# Side-chain requirements of a minibinder against a bacterial sliding clamp protein

A phenylalanine, the second of an adjacent aromatic pair, lies midway along the helix examined here, with glutamates toward one end and a glycine and a lysine at the other. The helix belongs to a bacterial DNA polymerase III beta sliding clamp central domain-containing protein, of which the sequence below may represent a single domain.

Target sequence: MYEIKKAESGEKDFGKALFVCKAILADSIRPFTRVVHVEHIKSGSRLVCTDGHRLHVAEIALKIESGDYEPVVTKGSIILRGPVDGAAFPNWKRIVPQTATEKGIVSLGGSDLGKNEHTCEKMSLAFFSIMGKTGEPVNLRFLDDLPKQDLKVFVQEKRHRALLFRPAGEDEGIYAVIMPIAA

Starting binder, 66 residues: MSEVDKLYEGLGGDDFKLSKKQKKAIKKRFGYSSKQVDSMEKNIRKKGKKLKITKEDIENILKKLE

This is the structural model for those sequences.
Amino acid sequence: MYEIKKAESGEKDFGKALFVCKAILADSIRPFTRVVHVEHIKSGSRLVCTDGHRLHVAEIALKIESGDYEPVVTKGSIILRGPVDGAAFPNWKRIVPQTATEKGIVSLGGSDLGKNEHTCEKMSLAFFSIMGKTGEPVNLRFLDDLPKQDLKVFVQEKRHRALLFRPAGEDEGIYAVIMPIAA
Amino acid sequence: MSEVDKLYEGLGGDDFKLSKKQKKAIKKRFGYSSKQVDSMEKNIRKKGKKLKITKEDIENILKKLE
């Protein structure tokens, strides 16, 4: 069992772990959508979540044994209980586009986002910007779960046309893959 | 003047308006309500130029909505 605390000075782990956990589908009957998949790496740990429609990945400094964990997200911490068996986490690296074309930068932060506004009102500019740049419509809820910053958007030029989002600025070891709405 | 040209020239003013057919496409194919689509239209109209939405972006949007 591991704990990722919000209050730890100099650590960005909580914000990254929270971003990853936003891809969880807690009410699903599919066990892999309810876990955080952890891979040990030299610099710490890689956290991965997917609900089958989007995939969130982050590298954090905390060293966690490789495995699948049941998360508990609180205001002040993320608790990873486990590891657990039977999640059957997919081969997520095959989902990440190996070759994708950069289509531009989308801004997910800024003054046009209201605290009390619905997701549609908050994310409408990102939705149209992404559709204009990539040709692909994206669920506004998935956009609302992305980091509130400038992101590079890439499109896989294959039949699935997966979208890859990475920070436009300094590489913080985070990214997301989103399958566009089938139209 | 093409529909793309009209929409692009309407950014930053009051003249960016999606057609009834385009709004219906967003509602039906992407699962949004009329109120949500009207809010989307308003936001892109008011802020799209500041966020550097290009004429090519609009062309691609309209092509997707066909």

All structures and binding outcomes were computed, not measured. The starting binder could not be placed on the target with confidence. Each variant was made from the best design so far, the incumbent, and compared with it. All mutations were in the binder.

## Y32->F + N43->G

For the Y32->F + N43->G variant, predicted binding affinity improved, and it became the incumbent. A defined complex emerged, with the binder's loop residue F32 against target F127 and L140, and the backbone of G43, in helix 3, hydrogen-bonded to target E121. Losing the tyrosine hydroxyl may have suited that nonpolar patch, while glycine may have allowed a closer approach, but neither mutation was tested alone.

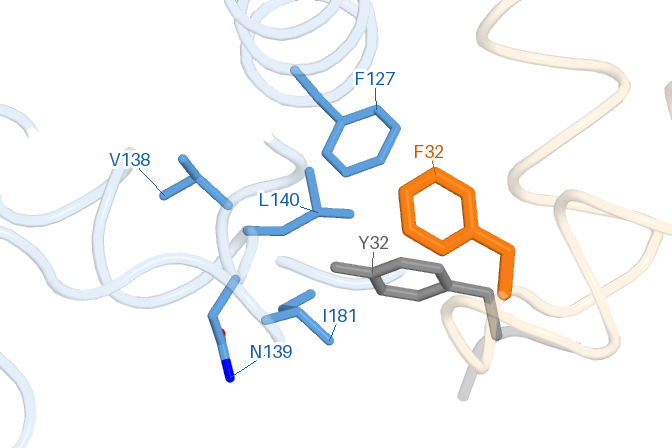
Y32->F near target F127, L140 and I181, with the old side chain gray, the new one orange and target residues blue. Only one of the repeated predictions is pictured each time, with dashes for its possible hydrogen bonds; the description keeps to bonds found in a majority of the models.

## F16->W + Q36->E

When F16->W + Q36->E was put into the binder, predicted affinity fell sharply. Loop residue F16 had only grazed target F128, and Q36 in helix 3 had only grazed target S124 and L140. The variant had no reliable placement, a loss that such marginal contacts did not explain.

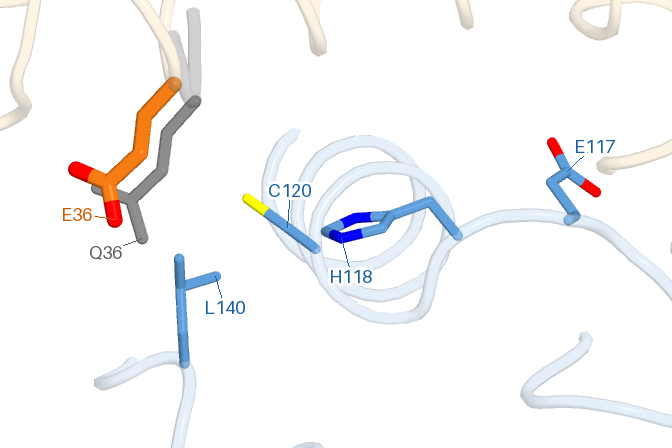
Q36->E near target E117, C120 and L140.

## F30->I + K46->N

The modelled interface of F30->I + K46->N was far worse than the incumbent's, and its position became uncertain. F30, in helix 2, had rested against target F127, M131 and P137, whereas K46 in helix 3 had merely brushed target E121. Losing the aromatic ring was a plausible cause, although the pair could not establish it.

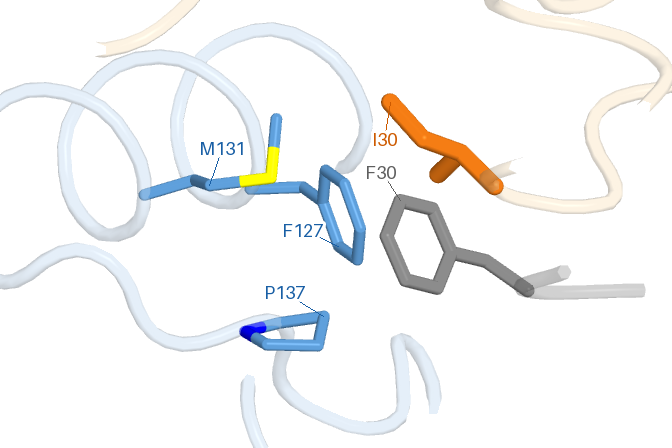
F30->I beside target F127, M131 and P137.

## F30->W

The F30->W variant was dropped, being predicted to bind less well. The contacts of F30 with target F127, M131 and P137 gave way to an unresolved arrangement. Tryptophan preserved aromaticity, so the result suggested that ring size and shape also mattered.

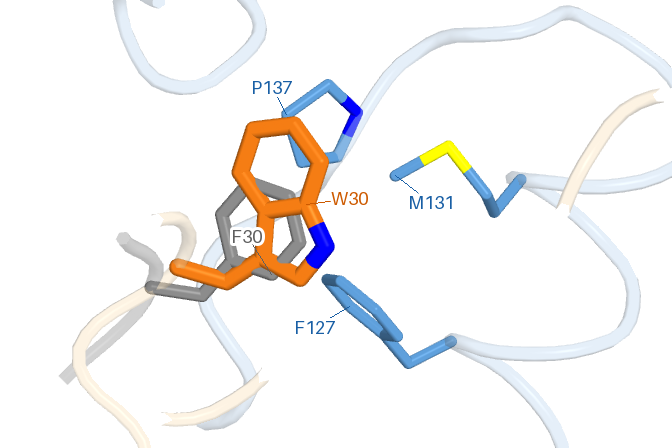
F30->W beside target F127, M131 and P137.

## D57->H

For the D57->H variant, computed affinity improved, and the mutation was carried forward. In helix 4, D57 had lain against target G132 and K133, forming a salt bridge with the lysine. Histidine kept both contacts without the bridge, and the backbone of binder L51 gained a hydrogen bond to K133. Releasing the lysine to a new partner may have been worth more than an exposed ion pair.

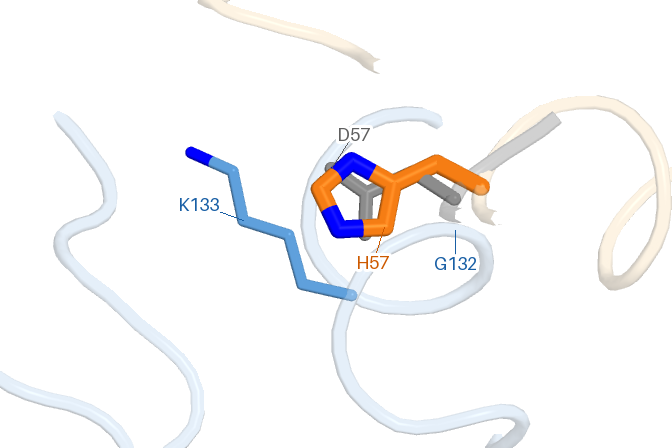
D57->H beside target G132 and K133.

## K47->Y + I53->V

With K47->Y + I53->V in the binder, expected affinity fell steeply and no dependable complex was obtained. K47 in helix 3 had made slight contact with target D112, and loop residue I53 had leaned on target F128. The pair removed a positive charge near an acidic residue and shortened a hydrophobic side chain; either could have been responsible.

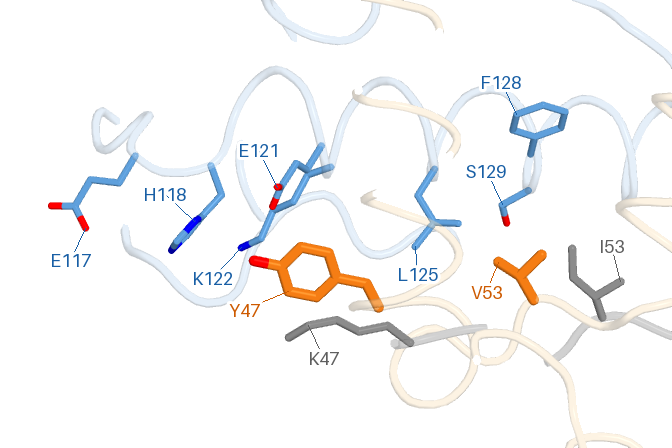
K47->Y + I53->V near target E117, E121, L125, F128 and S129.

## K42->H + I61->V

The predicted interface of K42->H + I61->V was much poorer than the incumbent's, with no settled binding mode. K42 in helix 3 had scarcely reached target E121, while I61 in helix 4 had fitted against target F128, M131 and G132. Valine might have left a gap there, but its effect was confounded with the loss of the lysine.

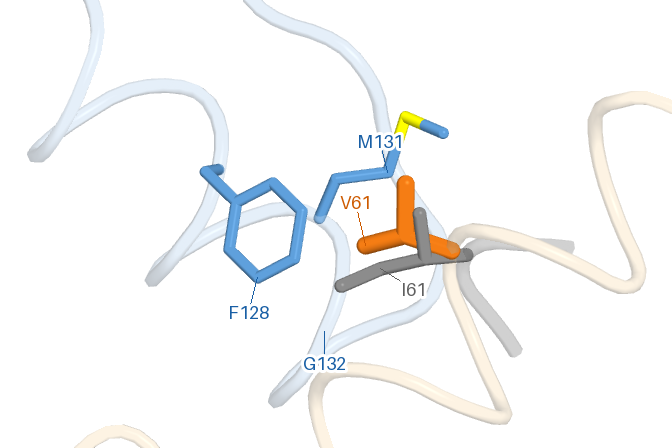
I61->V beside target F128, M131 and G132.

## L51->P + K64->M

The L51->P + K64->M variant was discarded as a far weaker predicted binder, and it could not be positioned reliably. L51 in helix 3 had contacted target L125 and F128 besides bonding to K133. K64 in helix 4 had lain along target M131 and G135, hydrogen-bonding to the latter's backbone. Proline tends to distort helices and methionine lacks lysine's donor group, so both were plausible liabilities.

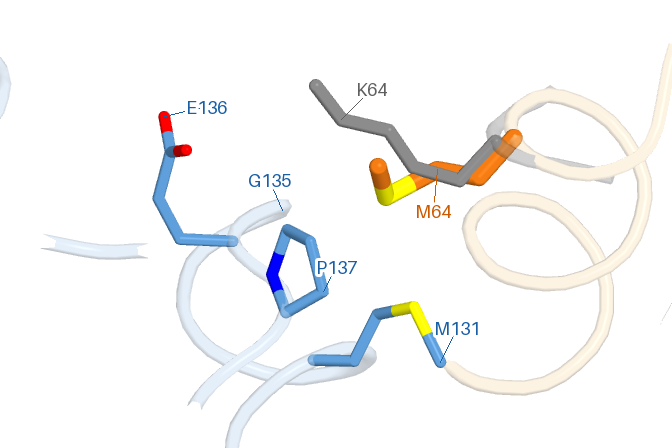
K64->M near target M131, G135 and P137.

## K42->H

For K42->H alone, predicted affinity declined greatly. Histidine, like lysine, made only glancing contact with target E121. Elsewhere, binder K47 gained a salt bridge to target E117, but the G43 backbone lost its hydrogen bond to E121. The cost therefore seemed indirect, and the earlier paired result could not be assigned to I61->V.

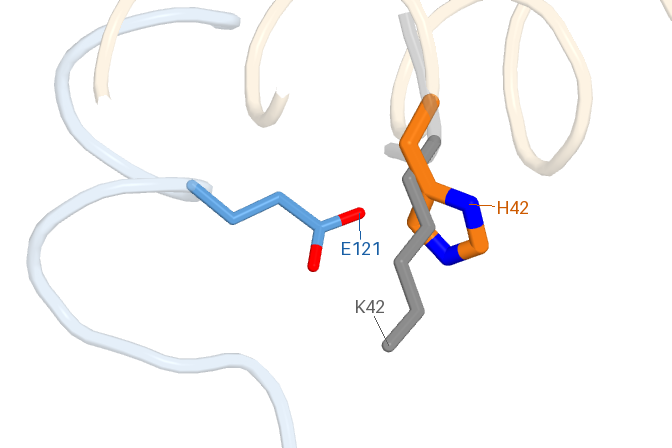
K42->H beside target E121.

## F32->L + G43->I

When F32->L + G43->I was introduced, modelled affinity dropped markedly and the binder's placement became doubtful. F32 had covered target F127 and L140, and G43 had bonded to E121 through its backbone. Leucine might have fitted the patch poorly, or the branched isoleucine might have crowded the target helix.

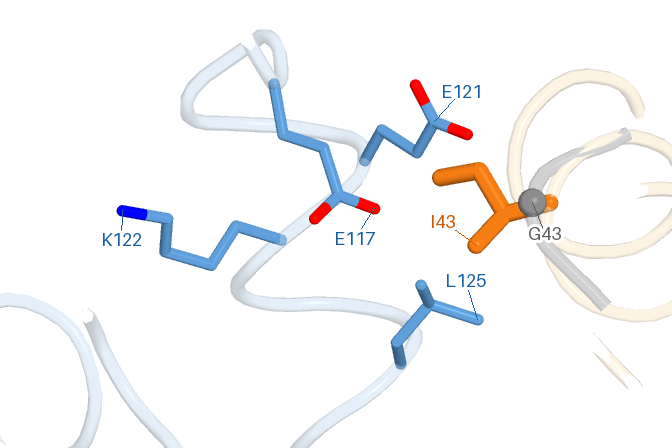
G43->I, with the variant laid onto the incumbent's pose, near target E117, E121 and L125.

## G43->F

The computed interface of G43->F was far inferior to the incumbent's. In place of glycine's hydrogen bond to target E121, the ring met target S124 and L125, and the binder shifted. Binder R29 and N60 gained hydrogen bonds to the backbones of target A182 and G135, respectively, and Q36 reached L140. However, binder F30 left target M131, while L51 and H57 both lost their hold on K133. Bulk at position 43 apparently displaced the binder from a better fit.

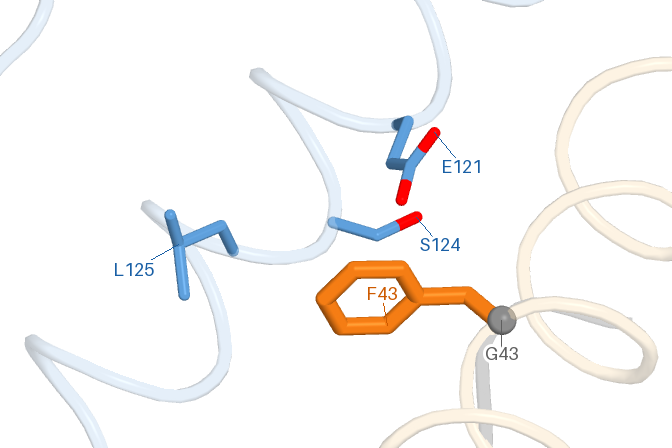
G43->F, with the old binder laid onto the new pose, beside target E121, S124 and L125.

## F32->M + I58->V

The F32->M + I58->V variant was kept as the new incumbent, being predicted to bind far better. M32 retained the contacts with target F127 and L140. In helix 4, I58 had skimmed target F128, whereas V58 made no persistent contact. Binder L11 now engaged target F128, Q36 engaged L140, and S39 engaged C120. A flexible methionine and a smaller valine may have let the binder settle more closely, although their contributions were not separated.

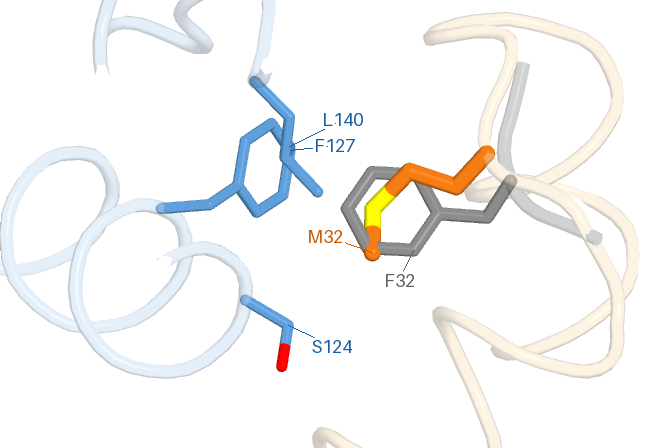
F32->M beside target S124, F127 and L140.

## N60->D

For the N60->D variant, expected affinity declined sharply. N60, in helix 4, had sat against target G132 and G135 and hydrogen-bonded to the G132 backbone; aspartate only brushed G132. Binder F30 also lost target I181, K64 lost P137, and the M40 backbone lost its bond to S124. Aspartate cannot donate a hydrogen bond to a carbonyl as asparagine can, which probably loosened the wider interface.

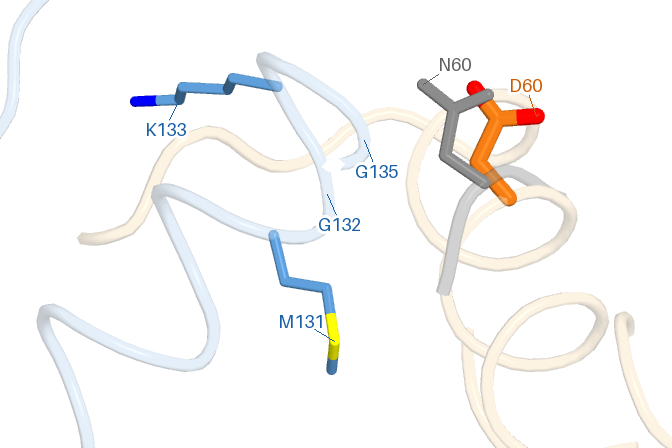
N60->D near target M131, G132, K133 and G135.

## F30->I

When F30->I was put into the binder by itself, predicted affinity fell heavily and no credible complex remained. In this incumbent, F30 had reached target I181 and A183 as well as F127, M131 and P137. A shorter, branched side chain presumably could not span that broad hydrophobic surface.

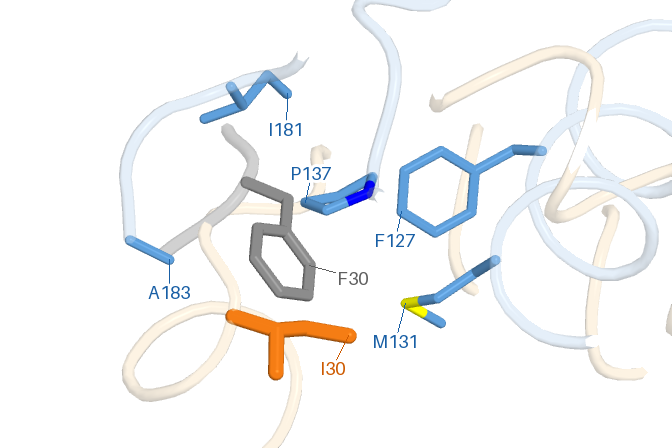
F30->I, with the variant laid onto the incumbent's pose, among target F127, M131, P137, I181 and A183.

## F30->Y + K46->Q

The modelled interface of F30->Y + K46->Q was much worse than the incumbent's, and its geometry was unresolved. Tyrosine added a hydroxyl to a ring that had occupied nonpolar surroundings. Glutamine removed the charge of K46, which by then formed salt bridges with target E117 and E121. Either change might have sufficed.

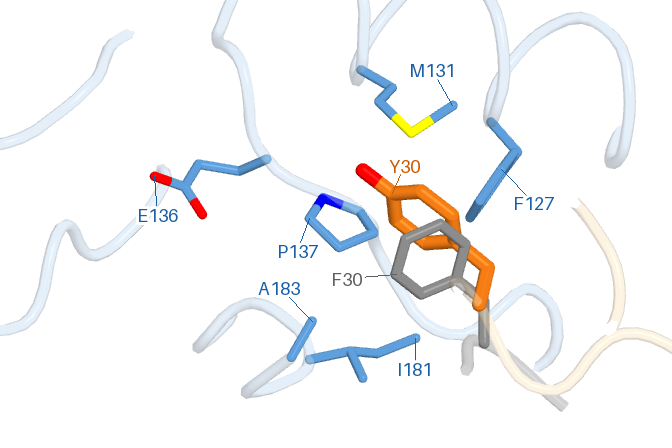
F30->Y, with the variant laid onto the incumbent's pose, near target F127, M131, P137 and I181.

## I61->F + K64->W

The I61->F + K64->W variant was set aside, with far weaker predicted binding. F61 kept target F128 and M131 but lost G132, while W64 kept P137 and exchanged M131 and G135 for A183. Binder I53 gained contact with target F128, but F30 lost M131, and the hydrogen bonds from M40 to S124 and N60 to G132 disappeared. Together, the larger side chains may have wedged helix 4 out of position.

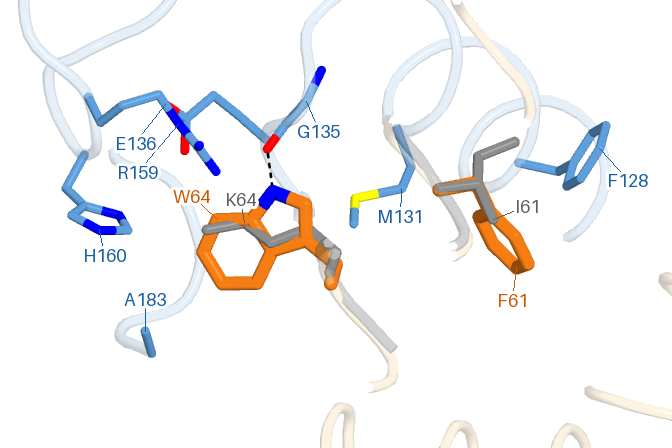
I61->F + K64->W near target F128, M131, G135 and A183.

## M40->F + G43->Y

For the M40->F + G43->Y variant, computed affinity declined steeply, leaving no trustworthy placement. M40 in helix 3 had nestled against target S124 and F128, with its backbone bonded to S124. G43 had by then only light contact with target E121 and L125. Crowding was a reasonable inference, consistent with G43->F, but the effect of M40->F remained unknown.

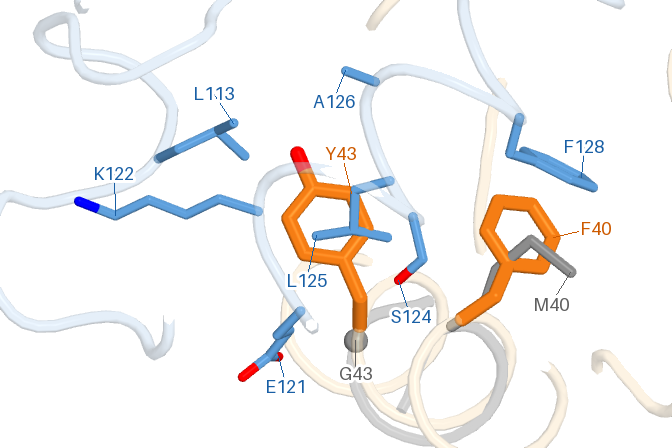
M40->F + G43->Y, with the variant laid onto the incumbent's pose, near target E121, S124, L125 and F128.

## L7->I + I44->L

With L7->I + I44->L in the binder, predicted affinity fell. Position 7, in helix 1, remained at the fringe of target F128. In helix 3, L44 kept the contact that I44 had made with F128 and added target L125. These contacts did not account for the decline.

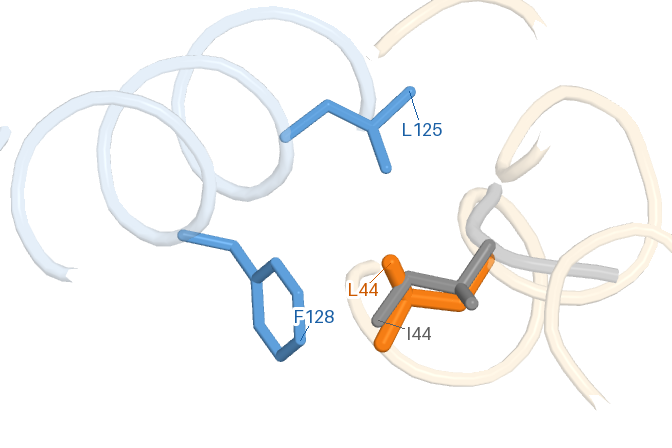
I44->L beside target L125 and F128.

## The resulting design and the preferences of the site

The best design was the F32->M + I58->V variant, which differed from the start by Y32->M + N43->G + D57->H + I58->V. Its interface was modelled with confidence, and it was predicted to bind far better than the starting sequence.

Final binder: MSEVDKLYEGLGGDDFKLSKKQKKAIKKRFGMSSKQVDSMEKGIRKKGKKLKITKEHVENILKKLE

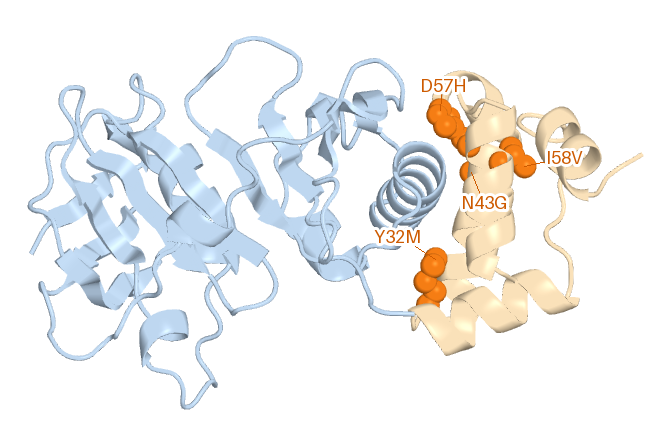
The final complex, with the target pale blue, the binder pale orange and side chains differing from the start as orange spheres.

The predictions favored a closely fitted hydrophobic core, with binder L11, M40, I44, L51 and I61 surrounding target F128. Beside it, the surface formed by target F127, M131, P137, I181 and A183 preferred phenylalanine at binder position 30. Methionine at 32, accompanied by valine at 58, served the F127 and L140 patch, while binder Q36 and S39 covered target C120.

At the polar margins, the best model paired binder K46 and K47 with the acidic target E117, and K46 also with E121. The predictions favored lysine over histidine at 42, a hydrogen-bond donor at 60 for the target G132 backbone, and histidine over aspartate at 57, with target K133 bonded to the L51 backbone. They favored glycine at 43 and argued against bulk there, against isoleucine or tryptophan at 30, against aspartate at 60, and against enlarging 61 and 64 together.